The target is an ATP-binding protein from Microbacteriaceae, and the sequence below may be only one domain of it. The binder is a nanobody, a single antibody domain that reaches its target mainly through three loops, CDR1, CDR2 and CDR3. Both chains are numbered sequentially from their first residue, so the nanobody numbers are not those of a standard antibody scheme.

Target sequence: MSAARTEFDVPATVESLDVVQDRFAVWWDALGIDDVRLRFGLETALAEIAANIVEHTRRTDREAGRGYTVVLDATADELVAVLTDNGRPADVDLRAVTMADVDEESGRGLALAIAALDRLEHRHEDGHNIWTLACSR

The site is mostly a face built from the target's β-strands, with nearby loops at its edges. It mixes acidic residues (E7, D9, D73, D85, E125), basic ones (R5, R123) and greasy or partly greasy ones (T69, V71, V82, I130). A binder here has to satisfy charge and bury nonpolar surface within a small area.

Starting nanobody: QVQLVQSGGGLVQAGGSLRLSCAASVRDVSLPYMGWYRQAPGKQRELVADINFSGWTNYADSGKGRFTISRDNAKNTVYLQMNRLKPEDTAVYYCHAIVVSGGFSHAWGQGTQVTVSS

Predicted starting complex, target first:
């Protein structure tokens, strides 16, 4: 697997959010991209989506130990993060979340992160929540 | 393009066991989830079990305690061990994967018939 794509699983726990950020940093540094605004946008969006997965899993999962998979992929034209779990359908309106959080520190960060992305999508298909975050490089 | 090639299946008497295998023909993709679905005549396709890259499993109630999913990441292969089979387990079983290379897509195996006679 090329250095441009990395894949890992983490438990859906608050403690594992640091793992996601650490793995992002390693992946980002290997790309050699000098764009602080792009990094901030993708990194913050990734952190917010991962946090939402943790919270949704905590509320809905009757079996301890569920996790999610993160794939970080740098193609020729895009930087992409795909997060996948096998939980119940996440019911999130990213526009509503952004507007509701505008007065909080985390809400301002997510709004800026969303503005830096070309795509922020969620689907629930065949028993999986799939989140796609993409931006042009 | 990822191809999922299934093996195993067939006819077995109630109480018997079968092992299904599914190998992904992959280069340069990620497979965060692999799993098994089944479809009996006149019914919708339903999840049997799935397993993520790290080996964390999820089972539908119908097979819990009797079925075991596993994967071999070096071979990009997923397995379903089915024990104490019941006539109600009769269905076409499909291998499934979530494939990530840039974006995501779904890959499905060709299907294999499992028939459990009483």
């Amino acid at each position: 697997m090329s250095a441009a794509r990395t894949e890992f699983d983490v438990p859906a726990t608050v403690e594992s959010l640091d793992v996601v950020q650490d793995r992002f940093a390693v992946w980002w540094d290997a790309l050699g991209i000098d764009d602080v605004r792009l990094r901030f946008g993708l990194e913050t969006a990734l952190a917010e989506i991962a946090a939402n997965i943790v919270e949704h899993t905590r509320r809905t999962d009757r079996e301890a130990g569920r996790g999610y998979t993160v794939v970080l992929d740098a193609t020729a034209d895009e930087l992409v993060a795909v997060l996948t779990d096998n939980g119940r359908p996440a019911d999130v309106d990213l526009r509503a979340v952004t507007m509701a959080d505008v007065d909080e520190e985390s809400g301002r960060g997510l709004a800026l992160a969303i503005a830096a992305l070309d795509r922020l999508e969620h689907r629930h298909e065949d028993g999986h929540n799939i989140w796609t975050l993409a931006c042009s490089r | 393009q990822v191809q999922l090639v299934q093996s195993g299946g067939g006819l077995v008497q109630a109480g018997g066991s079968l092992r299904l295998s599914c190998a992904a023909s992959v280069r340069d993709v990620s497979l965060p989830y692999m799993g098994w679905y089944r479809q009996a005549p006149g019914k919708q396709r339903e999840l049997v079990a799935d397993i993520n890259f790290s080996g964390w499993t999820n089972y539908a109630d119908s097979g819990k305690g009797r079925f075991t999913i596993s994967r071999d990441n070096a071979k990009n292969t997923v397995y379903l061990q089915m024990n104490r089979l019941k006539p109600e387990d009769t269905a076409v079983y499909y291998c499934h994967a979530i494939v990530v290379s840039g974006g995501f897509s779904h890959a499905w195996g060709q299907g294999t018939q499992v028939t459990v006679s009483s």

In the starting model, CDR1 lay along R5, E7, T69 and V71, and reached N86 and H128. CDR2 covered D9 and its neighbours, while CDR3 crossed V71, V82, D73, E125 and I130. The structures and the outcomes below all came from a structure-prediction model; none was measured in a laboratory.

Each mutant was built on the best design so far, which at first was the starting nanobody.

## Mutant 1: D28W

The mutation D28W, in CDR1, ranked far lower than the starting design, which stayed the best so far. D28 had formed a salt bridge with the target's R5, along with a hydrogen bond from its backbone. With W28, the model no longer settled on a placement against the target. A likely reason is that a bulky, uncharged ring suits the space beside R5 poorly.

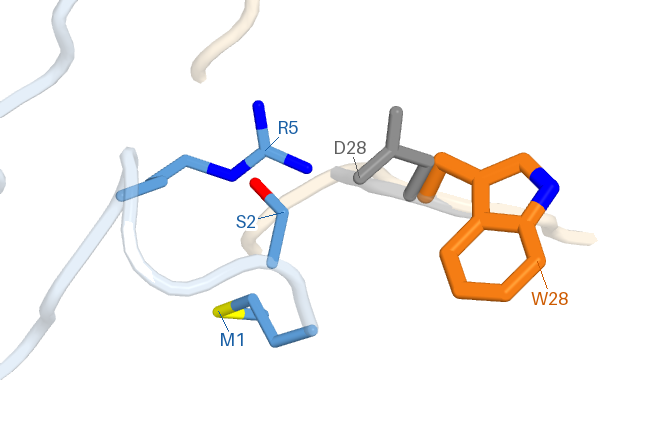
Close-up of D28W laid onto the earlier design's pose, with the old side chain in gray, the new one in orange and target residues M1, S2 and R5 in blue. The close-ups each come from a single predicted structure, whose polar contacts are dashed; the text counts only contacts that most of the models share.

## Mutant 2: N52M

N52M, in CDR2, came out behind in the prediction, and the starting design was kept. N52 had rested against the target's D9; the model gave M52 no dependable position there. Methionine is nonpolar, so it probably makes a poorer neighbour for an acidic residue than polar asparagine does.

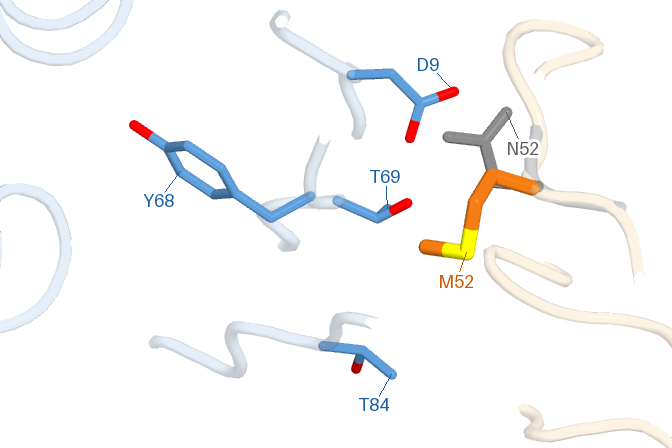
Close-up of N52M laid onto the earlier design's pose, with target residues D9, Y68, T69 and T84.

## Mutant 3: G102L

G102L, in CDR3, outperformed the starting design in silico and became the best design so far. G102 had offered only a backbone hydrogen bond to the target's D73. L102 kept that bond and added a side chain that packed against D73, T75 and V80. The gain probably reflects nonpolar surface that glycine, with no side chain, could not supply.

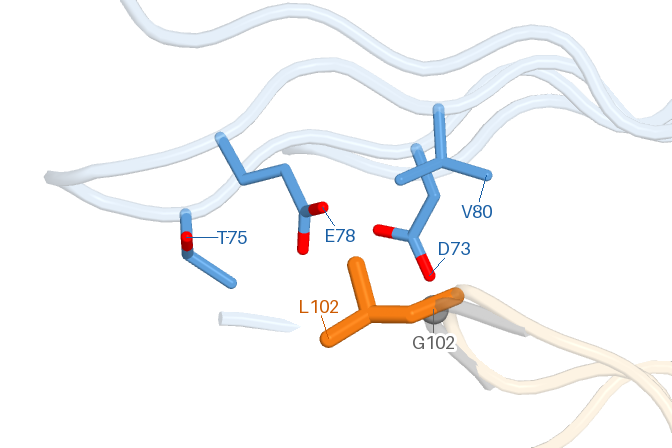
Close-up of G102L, with target residues D73, T75, E78 and V80.

## Mutant 4: P32G

With G102L in place, P32G in CDR1 was predicted to do far worse, so the best design so far was unchanged. P32 had packed against the target's T69. G32 has no side chain to fill that spot, which may be why the model could not place this mutant reliably.

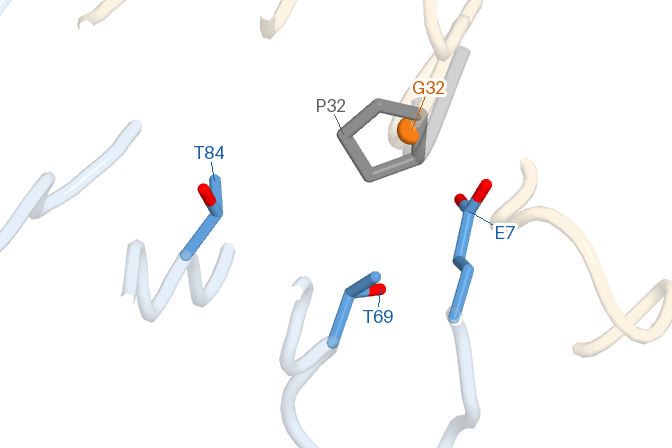
Close-up of P32G, with target residues E7, T69 and T84.

## Mutant 5: P32Q

P32Q, at the same CDR1 position, also ranked far lower, and P32 was retained. Glutamine does have a side chain, but a longer, polar one, and again no trustworthy placement emerged. Taken with P32G, this suggests that the position beside T69 favors proline's compact, nonpolar ring over either an empty space or a flexible polar chain.

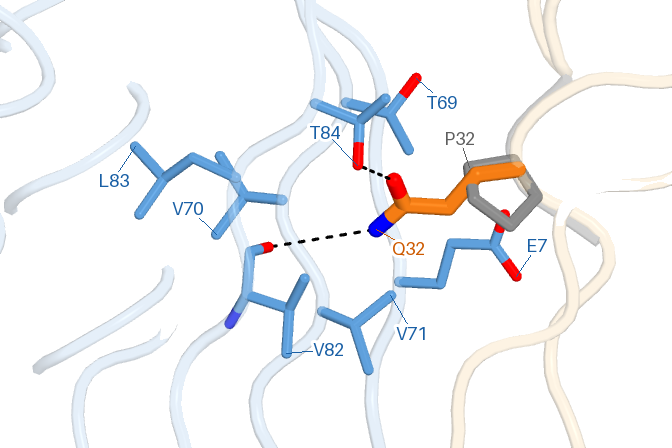
Close-up of P32Q, with target residues E7, T69, V70, V71, V82, L83 and T84.

## Mutant 6: F104Y

F104Y, in CDR3, came out ahead in the prediction and joined G102L in the best design so far. F104 had packed against the target's I130. Y104 preserved that packing and added a hydrogen bond to E125. Tyrosine is phenylalanine plus a hydroxyl group, so the new polar contact is the likely source of the improvement.

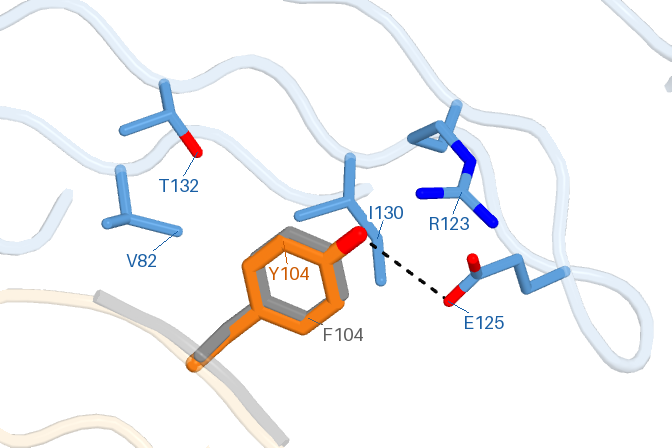
Close-up of F104Y, with target residues V82, R123, E125, I130 and T132.

## Mutant 7: Y104I

Y104I, at the position just changed, underperformed by a wide margin in silico, and Y104 stayed. The mutation removed the group that bonded to the target's E125 and also the aromatic ring beside I130, and the model lost its firm placement. Since F104 had been workable without the hydroxyl, the missing ring is probably the more serious loss.

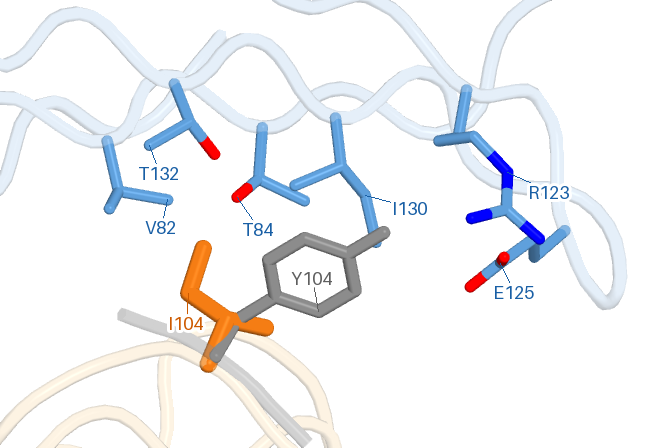
Close-up of Y104I laid onto the earlier design's pose, with target residues V82, T84, R123, E125, I130 and T132.

## Mutant 8: Y33L

Y33L, in CDR1, ranked far below the best design so far, which did not change. Y33 had packed among the target's T84, D85, N86 and H128, a largely polar group. L33 found no secure position. Leucine has neither tyrosine's ring nor its hydroxyl, and this mutant alone cannot show which of them mattered.

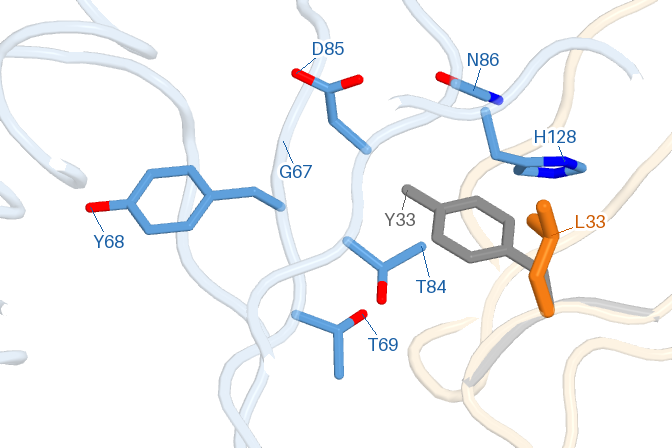
Close-up of Y33L laid onto the earlier design's pose, with target residues G67, Y68, T69, T84, D85, N86 and H128.

## Mutant 9: D28E

D28E, back in CDR1, ranked level with the best design so far and was not carried forward. E28 kept the backbone hydrogen bond to the target's R5 but lost D28's salt bridge. That the ranking held suggests the salt bridge adds little to the prediction by itself, so its loss is a weak explanation for the failure of D28W. A modest acidic side chain seems tolerable here.

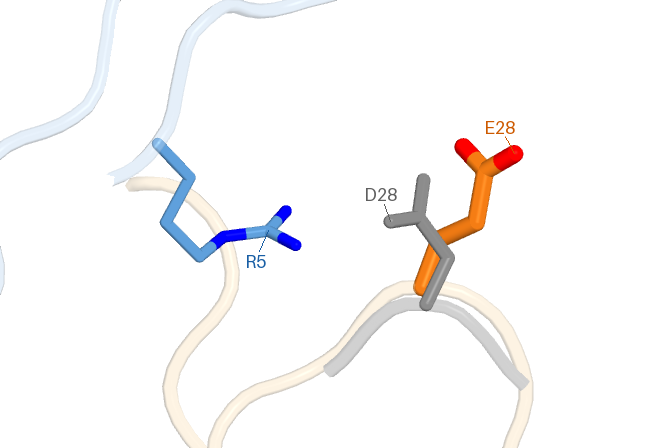
Close-up of D28E, with target residue R5.

## Mutant 10: S54Y

S54Y, in CDR2, was predicted to fare far worse, leaving the best design so far in place. S54 had sat close against the target's D9, with hydrogen bonds to it from both side chain and backbone. Y54 gave no credible placement. Tyrosine can also form hydrogen bonds, so its much greater size is the likelier problem.

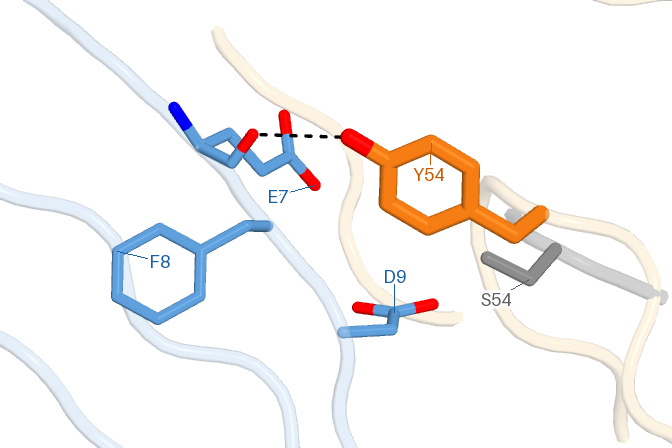
Close-up of S54Y, with target residues E7, F8 and D9.

## Mutant 11: I98T

I98T, in CDR3, fell far behind in the prediction and was set aside. I98 had packed on the target's H128 and I130; T98 kept only H128. Elsewhere, L102 lost its backbone hydrogen bond to D73, while H106 gained packing on D126. Threonine is smaller and more polar than isoleucine, so weaker nonpolar contact with I130 probably contributed.

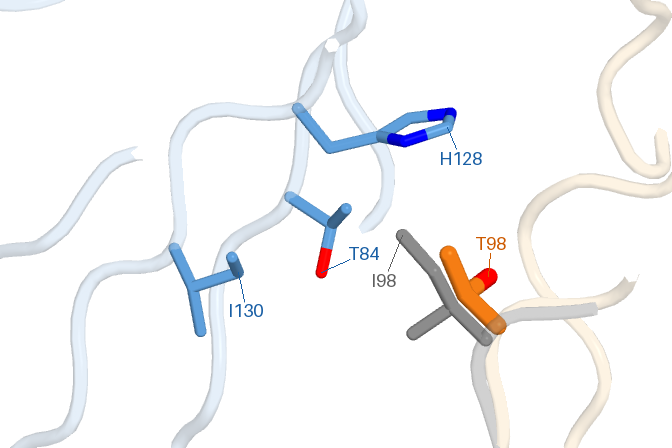
Close-up of I98T, with target residues T84, H128 and I130.

## Mutant 12: L102D

L102D, in CDR3, ranked far lower, so L102 remained. D102 kept the backbone hydrogen bond to the target's D73 and some packing on T75, but it gave up the packing on D73 and V80. It also brought a negative charge close to E78. Repulsion between like charges, added to the lost nonpolar surface, is a reasonable explanation. Away from the mutation, the binder's D50 no longer packed on N86.

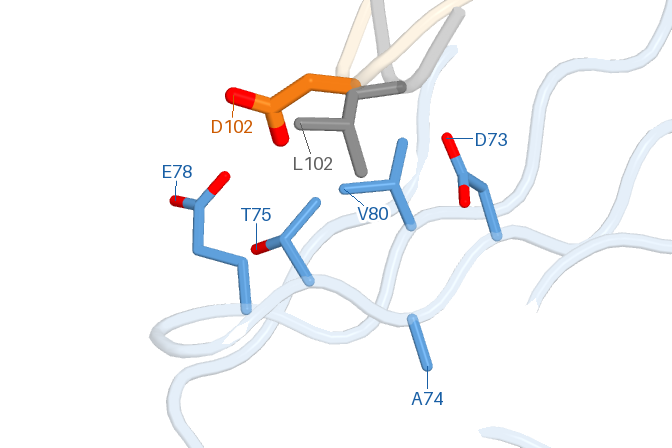
Close-up of L102D, with target residues D73, A74, T75, E78 and V80.

## Mutant 13: H106D

H106D, also in CDR3, underperformed badly in silico, and the best design so far was unchanged. H106 had packed against the target's E125 and formed a hydrogen bond with it. D106 left the model without a convincing placement. An acidic side chain facing acidic E125 would be expected to repel it.

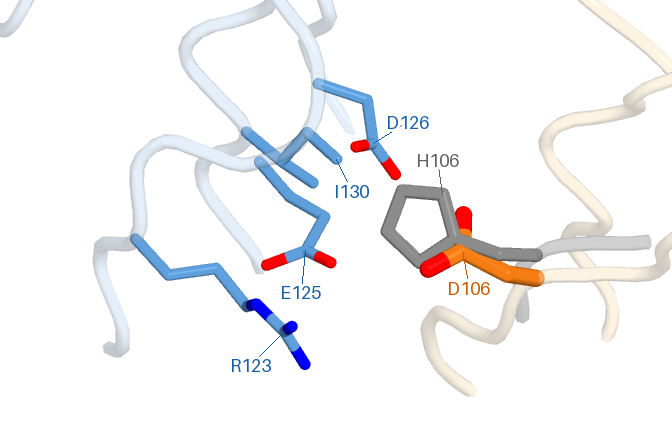
Close-up of H106D, with target residues R123, E125, D126 and I130.

## Mutant 14: F53L

F53L, in CDR2, outperformed its parent in silico and was carried forward with G102L and F104Y. F53 had packed on the target's E7. L53 kept that contact and also reached T69. Leucine is still nonpolar but is smaller and not aromatic, and that shape may suit this patch better.

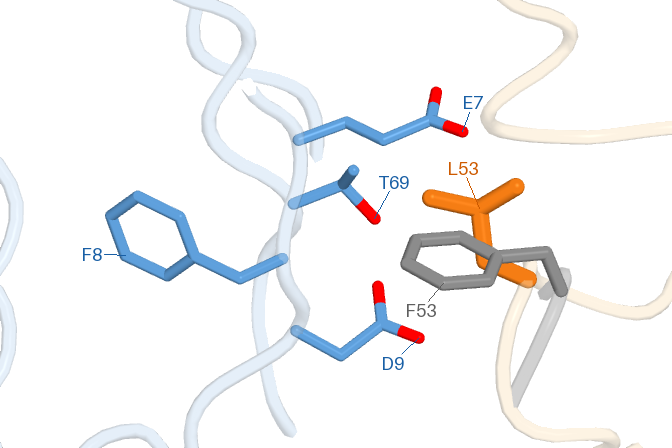
Close-up of F53L, with target residues E7, F8, D9 and T69.

## Mutant 15: G103A

G103A, in CDR3, made almost no difference to the ranking, and G103 was kept. G103 had only brushed the target's V80 and V82, and A103 had no lasting contact at all. With so little at stake in either version, a level result is unsurprising.

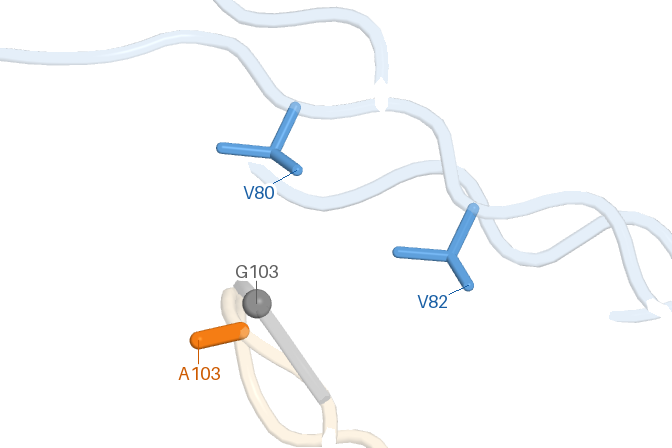
Close-up of G103A, with target residues V80 and V82.

## Mutant 16: S30H

S30H, in CDR1, came out far behind in the prediction, and S30 stayed. This serine had formed a hydrogen bond with the target's E7 and packed on V71. H30 could in principle also bond to E7, yet the model found no stable arrangement. The larger ring may simply be too big for the space.

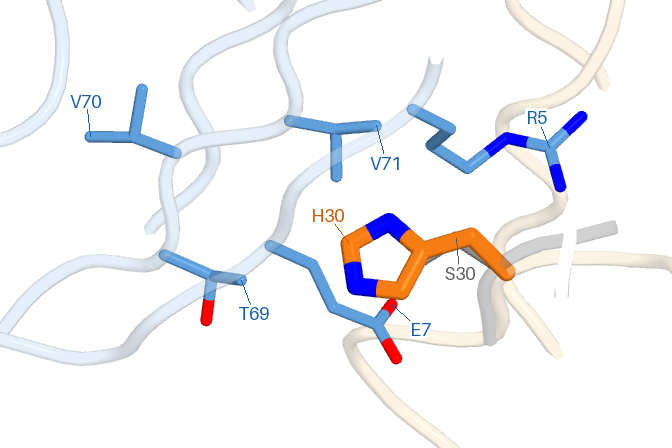
Close-up of S30H laid onto the earlier design's pose, with target residues R5, E7, T69, V70 and V71.

## Mutant 17: S30K

S30K, at the same position, ranked far lower too, with no change to the best design so far. Lysine's positive charge might look like a good match for the target's E7, but K30 was not placed with any certainty. Like histidine, lysine is much larger than serine, so size again seems a plausible obstacle.

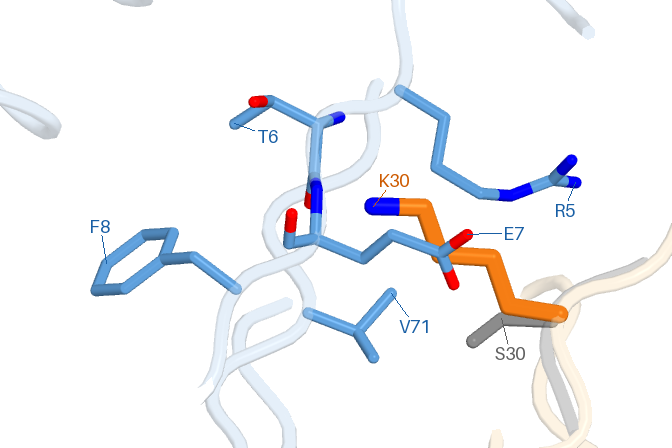
Close-up of S30K laid onto the earlier design's pose, with target residues R5, T6, E7, F8 and V71.

## Mutant 18: Y33F

Y33F, in CDR1, was predicted to do far worse, and Y33 was retained. F33 keeps the aromatic ring and lacks only the hydroxyl, yet the placement against the target's T84, D85, N86 and H128 was lost. The hydroxyl therefore seems important in this polar setting, although the model showed no hydrogen bond from Y33 that would explain why.

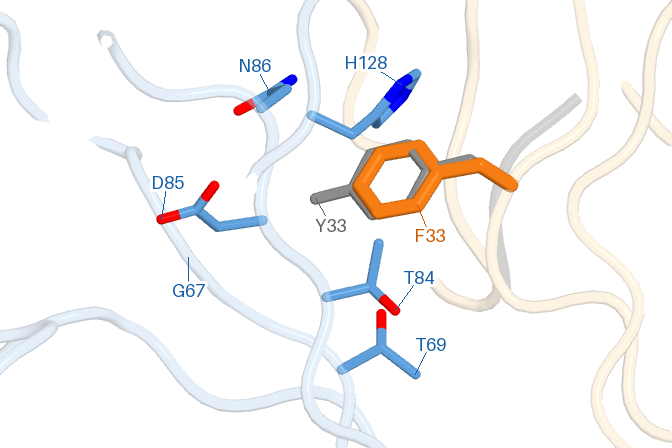
Close-up of Y33F, with target residues G67, T69, T84, D85, N86 and H128.

## The best design

The overall best design carries G102L, F104Y and F53L, and it ranked far higher than the starting nanobody in the prediction.

Final nanobody: QVQLVQSGGGLVQAGGSLRLSCAASVRDVSLPYMGWYRQAPGKQRELVADINLSGWTNYADSGKGRFTISRDNAKNTVYLQMNRLKPEDTAVYYCHAIVVSLGYSHAWGQGTQVTVSS

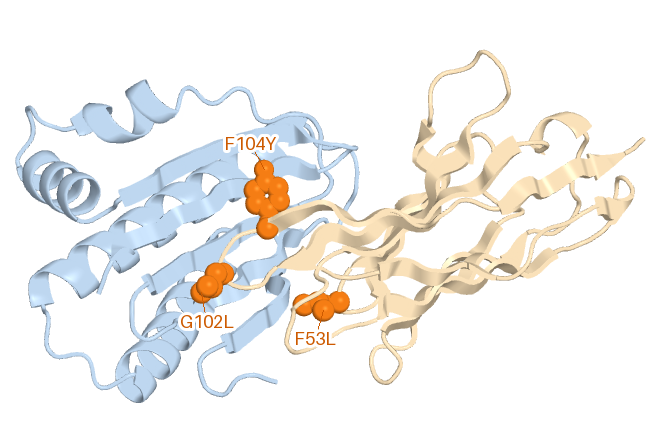
The whole final complex, with the target in pale blue, the binder in pale orange and the side chains that differ from the start shown as orange spheres.

## What this target wants from a binder

In CDR1, the predictions favor a compact nonpolar proline at 32 against T69, a small serine at 30 between E7 and V71, and a tyrosine at 33 beside D85, N86 and H128. Neither the larger H30 and K30 nor the close relative F33 was tolerated. Position 28, next to R5, accepted either acidic residue but not tryptophan.

In CDR2, they favor small or polar residues near D9, namely S54 and N52, and a leucine at 53 over E7 and T69. Bulk at 54 and a greasy side chain at 52 are best avoided.

In CDR3, they favor nonpolar side chains at 98, against I130, and at 102, against T75 and V80. Position 104 wants an aromatic ring, preferably tyrosine, which can also bond to E125. H106 suits E125 as well. Acidic residues did badly at 102 and 106, close to the target's own acids, whereas 103 mattered little.

D50, W56, V100 and W108 also touch the target in the final model, but they were never varied, so their importance remains untested. Whether any of these nanobodies binds in reality is unknown.